# Fitting a nanobody to an arginine-bordered helix

How can a binder grip a surface where small, nonpolar side chains lie between long, charged arginines? Nonpolar surface favors close packing, while charged groups need water or polar partners. This is the problem posed by a site on an HTH cro/C1-type domain-containing protein from Alphaproteobacteria.

Target sequence: MTPSQCRAARALVAMSQDRLAEASGVAKRTIASFEKEGRQPYERTIAALRDALESAGVEFIAENGGGAGVRLKNGVE

Starting nanobody: EVQLVESGGGLVQPGRSLTLSCAASGSISDSDGVGWYRQAPGKQRELVAAIIEEDTYYADSVKGRFTISRDNAKNSIYLQMNSLRPEDTALYYCARKLETRPNTEYWGQGTQVTVSS

In silico complex, binder last:
């Protein structure tokens, strides 16, 4: 999950950085630094953010030849 | 009830610019998530740009050329598209998710953008 994917996912599920911090247990400052400055947090911190966003209804699109991205699980159609 | 209407599409030459507008029927909030999507014939719909509060996302294919913005006073969301290329040709949709209705996503009807000499 990239900084850009994290921002996109939050927009897709209408989740502020504050709400993501609450849902993931990751400090808001950590989220902001990751999204704004590209600072790489620990791998388990990235997993916590991704898990919270996936639980909120986001699907992360892997680099399998289709380009990196995000979408809503129910919004595929 | 939230309704979204896109406008600003058209036929333009490569290298030109267009501004797409997405007018919402009700008040919009910074806490709402808004995205611009596009779909070319025979291809899957892709997220092009998104905004929540002051935070934005752009797909790599449009980064540096497209800008998303929100004007709450006008209840509108904009996509400024610069340096247009033939591969930007698609039907462009805006979609909105309200913080207060997290299980519902609202879509516009789409506006066609065609980039061709």
């Amino acid at each position: 999950m990239t900084p850009s994917q994290c921002r996109a996912a939050r927009a897709l599920v209408a989740m502020s950085q504050d709400r993501l911090a609450e849902a993931s247990g990751v400090a808001k400052r950590t989220i902001a630094s990751f999204e704004k400055e590209g600072r790489q947090p620990y791998e388990r911190t990235i997993a916590a953010l991704r898990d919270a966003l996936e639980s909120a209804g986001v699907e992360f699109i892997a680099e399998n030849g289709g380009g990196a991205g995000v979408r809503l699980k129910n919004g595929v159609e | 009830e939230v309704q979204l209407v896109e406008s600003g599409g058209g036929l333009v030459q490569p290298g030109r610019s267009l501004t797409l507008s997405c007018a919402a029927s009700g008040s919009i909030s910074d806490s709402d998530g808004v995205g611009w999507y596009r779909q070319a014939p025979g291809k899957q719909r892709e997220l092009v740009a998104a905004i929540i509060e002051e935070d934005t996302y752009y797909a790599d294919s449009v980064k540096g050329r497209f800008t998303i913005s929100r004007d709450n006073a006008k209840n509108s969301i904009y996509l400024q598209m610069n340096s247009l290329r033939p591969e930007d040709t698609a039907l462009y949709y805006c979609a909105r998710k309200l913080e207060t209705r997290p299980n519902t996503e609202y879509w516009g009807q789409g506006t066609q953008v065609t980039v061709s000499s």

All structures and binding changes here are computed from modelled interfaces, not measured. Numbering is sequential along each chain, without an antibody scheme. Target residues are labelled as such, and all others are the binder's. Each variant is made from, and compared with, the reference: the best design so far.

## Contacts across the three CDR loops

Ser31 and Ala50 graze target Ala14 and Ala11 respectively, while Lys97 rests against target Val13 and Ala14. What does Ser31Phe+Ala50Phe+Lys97Tyr do to predicted affinity?

Prediction: It lowers it. No reliable pose emerges, so crowding by the three aromatic rings is only a possibility.

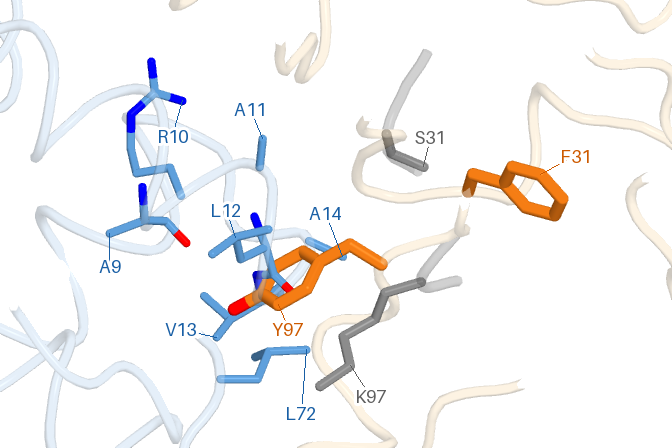
Lys97Tyr and Ser31Phe are overlaid on the earlier pose near target Ala11, Val13 and Ala14, with old side chains gray, new ones orange and target residues blue. In every panel, a dashed line is a polar contact in that particular model; the text counts only contacts that most of the models share.

Ser31 brushes target Ala14, Asp55 forms a salt bridge with target Arg10 close to target Glu35, and Glu105 contacts target Leu72. Does Ser31Lys+Asp55Pro+Glu105Lys sacrifice modelled binding strength?

Prediction: Yes, strength is lost. The binder cannot be placed with confidence, though added positive charge may suit this arginine-rich site poorly.

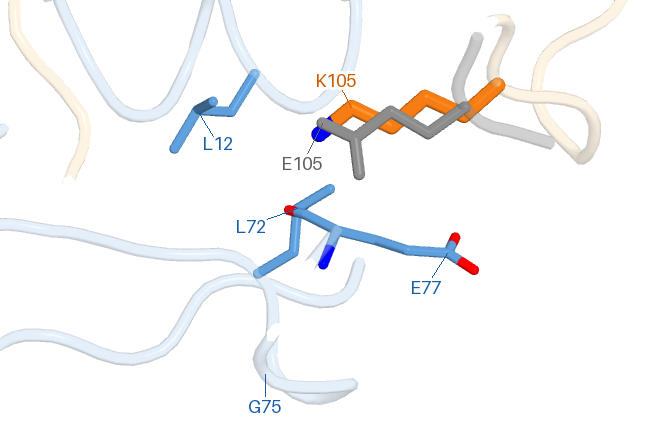
Glu105Lys is shown with target Leu12, Leu72 and Glu77.

Gly33 skims target Ala11 and Ala14, and Tyr57 lies against target Ser4 and Ala8. Is Gly33Trp+Tyr57Asp predicted to strengthen or weaken binding?

Prediction: It weakens it. Without a dependable pose, contacts cannot explain why. The starting design remains the reference.

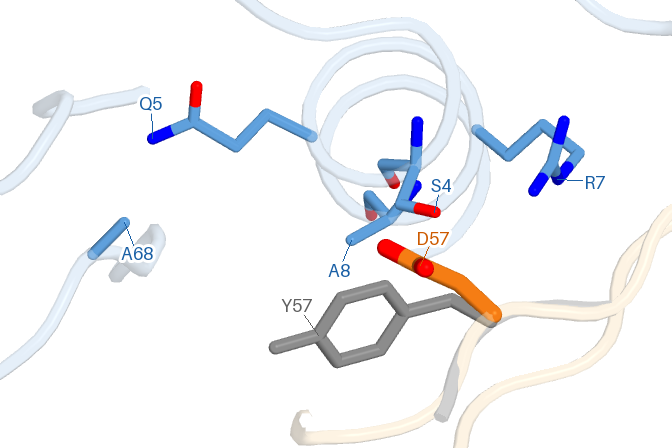
Tyr57Asp is overlaid on the earlier pose near target Ser4, Arg7 and Ala8.

## CDR2 and CDR3 at the target's arginines

Asp55 pairs with target Arg10 but lies near the like charge of target Glu35. Glu99 pairs with target Arg19, and Thr100 has no lasting contact. What is the expected affinity change for Asp55Ala+Glu99Tyr+Thr100Ser?

Prediction: A large increase, making this variant the reference. Ala55 meets target Arg7. Tyr99 lies against target Ser16 and Arg19, with a hydrogen bond to target Asp18 and a backbone hydrogen bond to target Arg19. Ser100 has no steady partner.

The binder also shifts. Glu53 takes over the salt bridge to target Arg10, and both it and Ile52 reach target Ser16. Three starting contacts disappear: Leu47 with target Leu12, the Thr56 backbone with target Arg7, and Tyr57 with target Ser4. Relieved repulsion and new aromatic packing may both help, but their contributions cannot be separated.

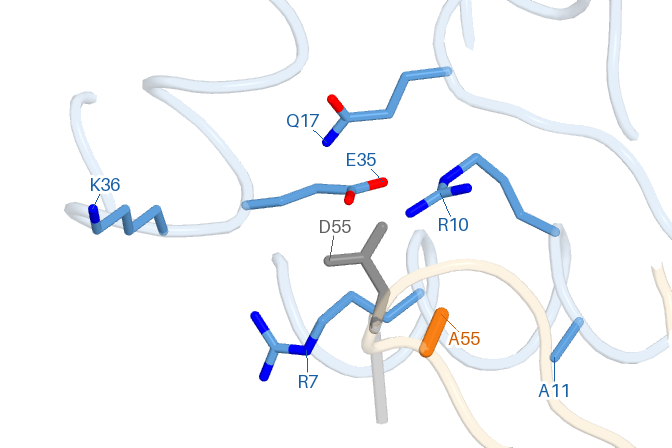
Asp55Ala is shown with target Arg7, Arg10 and Glu35.

Ala55 now rests on target Arg7, while Arg101 has no stable contact. What does Ala55Ser+Arg101Asn do to computed affinity?

Prediction: It lowers it sharply. Ser55 keeps that packing and hydrogen-bonds to target Arg10, but the pose moves. The three starting contacts return, Ile52 leaves target Ser16, and Glu53 leaves target Gln17. The new bond may encourage a poorer overall fit.

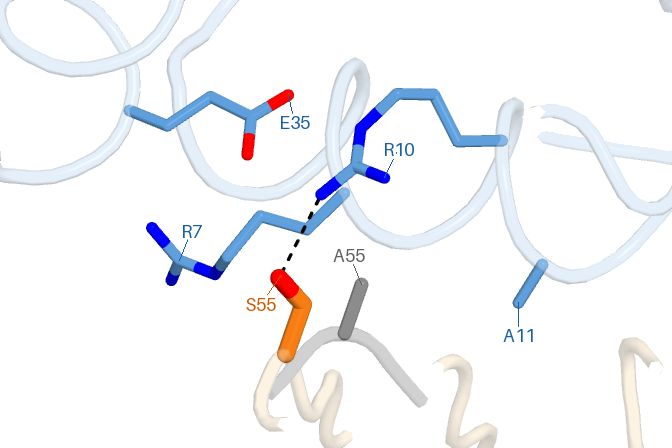
Ala55Ser is shown with target Arg7, Arg10 and Ala11.

Ala55 contacts target Arg7, and Lys97 contacts target Ala14. Does Ala55Ser+Lys97Arg sacrifice predicted binding strength?

Prediction: Yes, a great deal. Ser55 again bonds to target Arg10. Arg97 hydrogen-bonds to the backbone of target Leu12 and touches target Val13, Ala14 and Leu72. Yet the binder shifts, separating Ile52 from target Ser16 and Tyr57 from target Ala11. The extra contacts apparently fail to compensate.

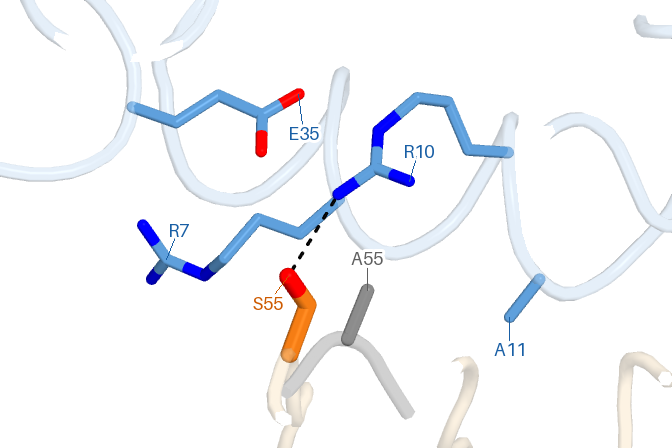
Ala55Ser appears beside target Arg7, Arg10 and Glu35.

Tyr57 covers target Ala11, Leu12 and Val70, while Tyr99 engages target Ser16, Asp18 and Arg19. Is Tyr57Arg+Tyr99His predicted to strengthen or weaken binding?

Prediction: It weakens it greatly. Arg57 touches target Ala8 and Leu12 and hydrogen-bonds to the backbone of target Val70, but His99 only grazes target Ser16. Charge on a nonpolar patch and the loss of Tyr99's contacts are both plausible costs.

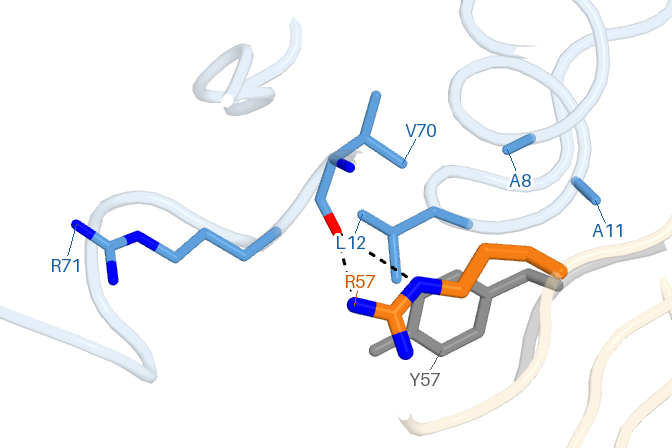
Tyr57Arg is shown with target Ala8, Ala11, Leu12 and Val70.

Ala55 sits against target Arg7, and Thr56 lightly touches target Arg7, Ala8 and Ala11. What is the expected affinity change for Ala55Tyr+Thr56Asp?

Prediction: A large decrease. The pose is uncertain, so a shortage of room for Tyr55 remains conjecture.

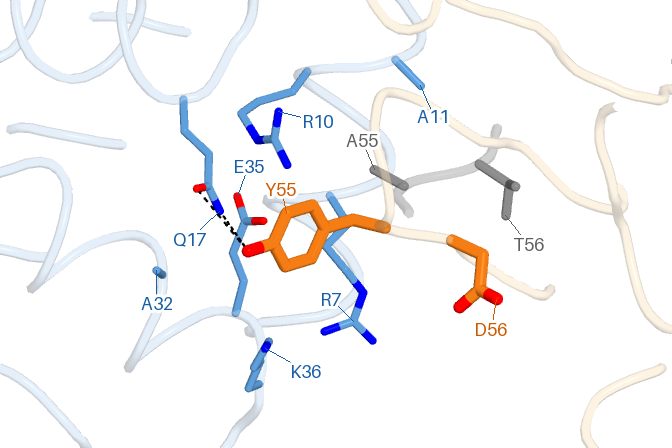
Ala55Tyr+Thr56Asp is shown with target Arg7, Arg10, Ala11 and Glu35.

Ala55 touches target Arg7, Lys97 touches target Ala14, and Arg101 lacks a steady partner. What does Ala55Asp+Lys97Arg+Arg101Asn do to modelled affinity?

Prediction: It lowers it steeply. Arg97 bonds to the backbone of target Leu12, and Asp55 regains its salt bridge with target Arg10, near target Glu35. In the shifted pose Glu53 loses that bridge, and both it and Ile52 leave target Ser16. Position 53 seems the better home for the acid.

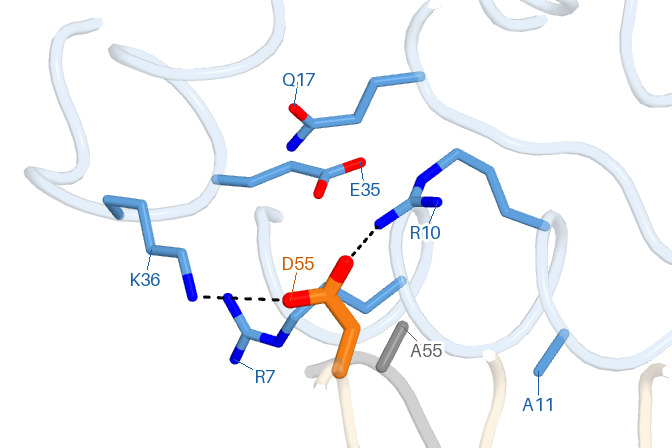
Ala55Asp is shown with target Arg7, Arg10 and Glu35.

## The end of CDR3

Neither Thr104 nor Glu105 consistently touches the target in the reference. Does Thr104Tyr+Glu105Pro sacrifice computed binding strength?

Prediction: No, strength improves, and this variant becomes the reference. Neither new residue makes a steady contact, so contacts do not explain the gain. Proline restricts backbone motion and might steady CDR3.

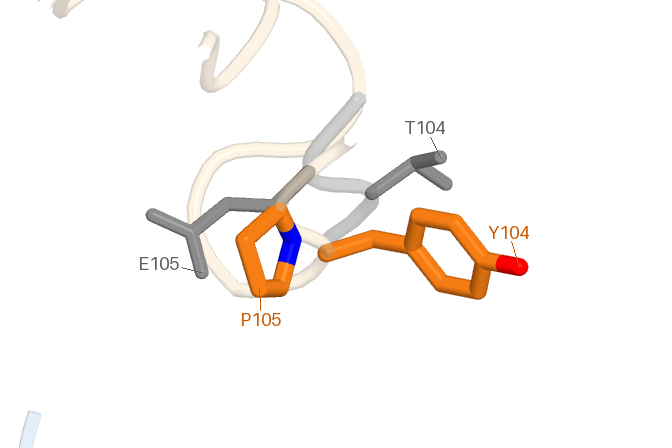
Thr104Tyr+Glu105Pro is shown with no target residue near enough to draw.

## The nonpolar patch and its polar borders

Tyr57 now spans target Ala8, Ala11, Leu12 and Val70. Tyr99 lies against target Ser16 and Arg19, keeping its backbone hydrogen bond to the latter. Is Tyr57Asp+Tyr99Ser predicted to strengthen or weaken binding?

Prediction: It weakens it severely. Asp57 reaches only target Ala8, and Ser99 holds no lasting contact. Short, polar side chains probably cannot replace the surface the rings cover.

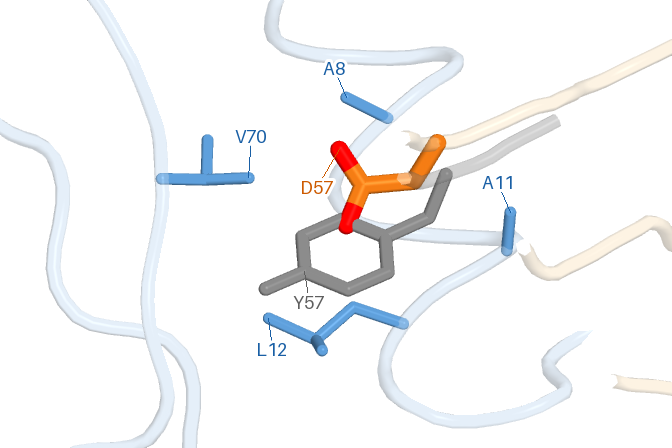
Tyr57Asp is shown with target Ala8, Ala11, Leu12 and Val70.

Ser31 just reaches target Ser16, and Ala55 leans on target Arg7. What is the expected affinity change for Ser31Tyr+Ala55Gln?

Prediction: A large decrease. Added bulk at either position could be responsible, but there is no trustworthy pose to inspect.

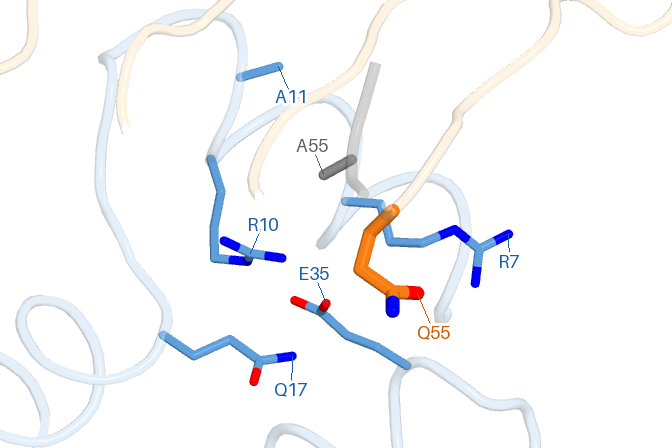
Ala55Gln is shown with target Arg7, Arg10 and Gln17.

Ala55 meets target Arg7, while Tyr99 meets target Ser16 and Arg19. What does Ala55Asp+Tyr99Glu do to predicted affinity?

Prediction: It lowers it greatly, and no reliable pose results. Because this restores both starting acids while keeping Ser100, it suggests that the earlier large gain depends on Ala55, Tyr99 or both.

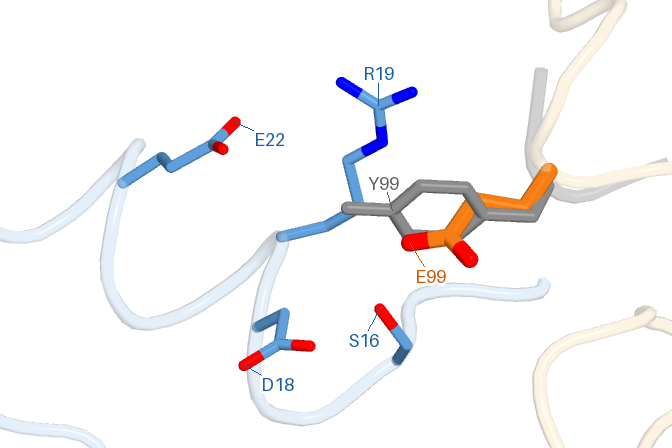
Tyr99Glu is overlaid on the earlier pose near target Ser16, Asp18, Arg19 and Glu22.

Ala55 and Lys97 still contact target Arg7 and Ala14 respectively. Does Ala55Ser+Lys97Arg sacrifice modelled binding strength with Tyr104 and Pro105 present?

Prediction: Yes, by a wide margin. Ser55 bonds to target Arg10 and Arg97 to the backbone of target Leu12. The three starting contacts return as Ala50 leaves target Ala11, Ile52 leaves target Ser16, and Glu53 loses its bond to the backbone of target Gln17. Displacement of CDR2 again looks costly.

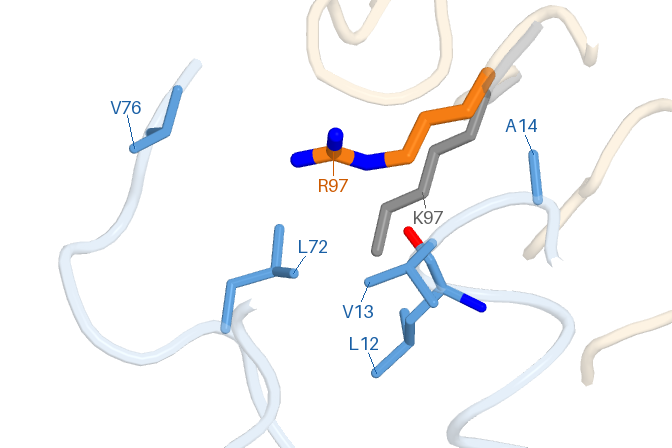
Lys97Arg is shown near target Leu12, Val13, Ala14 and Leu72, with the old binder overlaid on the new pose.

Val34 in CDR1 has no persistent target contact, and Thr56 brushes target Arg7, Ala8 and Ala11. Is Val34Leu+Thr56Gln predicted to strengthen or weaken binding?

Prediction: It strengthens it, and both mutations join the reference. Leu34 has no steady contact either, and Gln56 brushes the same residues, leaving the gain unexplained. Better packing within the nanobody is one possibility.

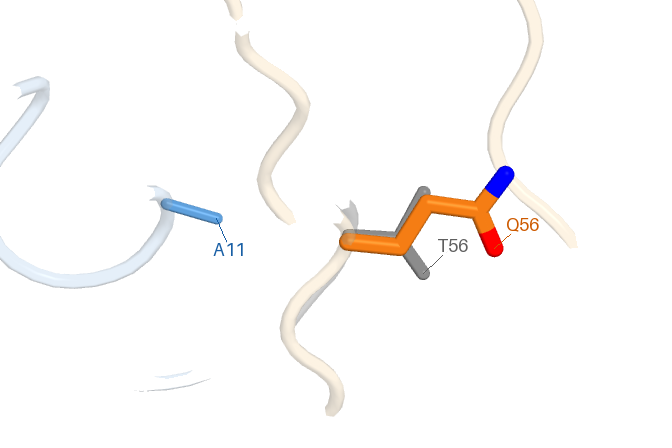
Thr56Gln is shown with target Ala11.

Glu53 pairs with target Arg10, touches target Ser16 and Gln17, and bonds to the latter's backbone. Tyr57 covers target Ala8, Ala11, Leu12 and Val70, and Tyr99 engages target Ser16 and Arg19. What is the expected affinity change for Glu53Asp+Tyr57Trp+Tyr99Val?

Prediction: A decrease. Trp57 keeps most of the packing and bonds to the backbone of target Val70, but Asp53 retains only the salt bridge and Val99 only its packing against target Arg19. Reduced reach at 53 and 99 is a likely cost.

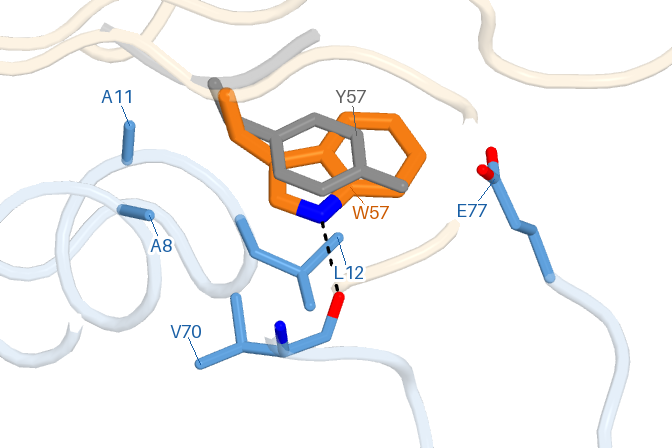
Tyr57Trp is shown with target Ala8, Ala11, Leu12 and Val70.

## The whole interface

The best design carries Val34Leu+Asp55Ala+Thr56Gln+Glu99Tyr+Thr100Ser+Thr104Tyr+Glu105Pro. Its interface is confidently modelled, and its predicted binding is far better than the starting nanobody's.

Final sequence: EVQLVESGGGLVQPGRSLTLSCAASGSISDSDGLGWYRQAPGKQRELVAAIIEEAQYYADSVKGRFTISRDNAKNSIYLQMNSLRPEDTALYYCARKLYSRPNYPYWGQGTQVTVSS

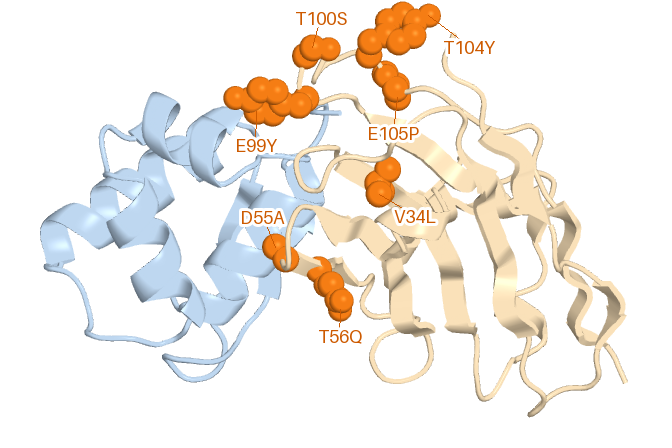
The final complex shows the target in pale blue and the binder in pale orange, with side chains that differ from the start as orange spheres.

The predictions favor an interface carried mainly by CDR2. Small Ala50 fits against target Ala11, and hydrophobic Ile52 spans target Ala11, Ala14, Met15 and Ser16. Position 53 suits an acid long enough to reach both target Arg10 and Gln17, position 55 a small nonpolar residue against target Arg7, and position 57 an aromatic ring over target Ala8, Ala11, Leu12 and Val70. In CDR3, they favor Lys97 against target Ala14 and Tyr99 against target Ser16 and Arg19.

They disfavor polar or bulky residues at 55, charge at 57, arginine at 97 and smaller replacements for Tyr99, although each lesson rests on mutations made in combination. Above all, they argue against adding a hydrogen bond or salt bridge at the price of moving CDR2 away from target Ser16 and Gln17.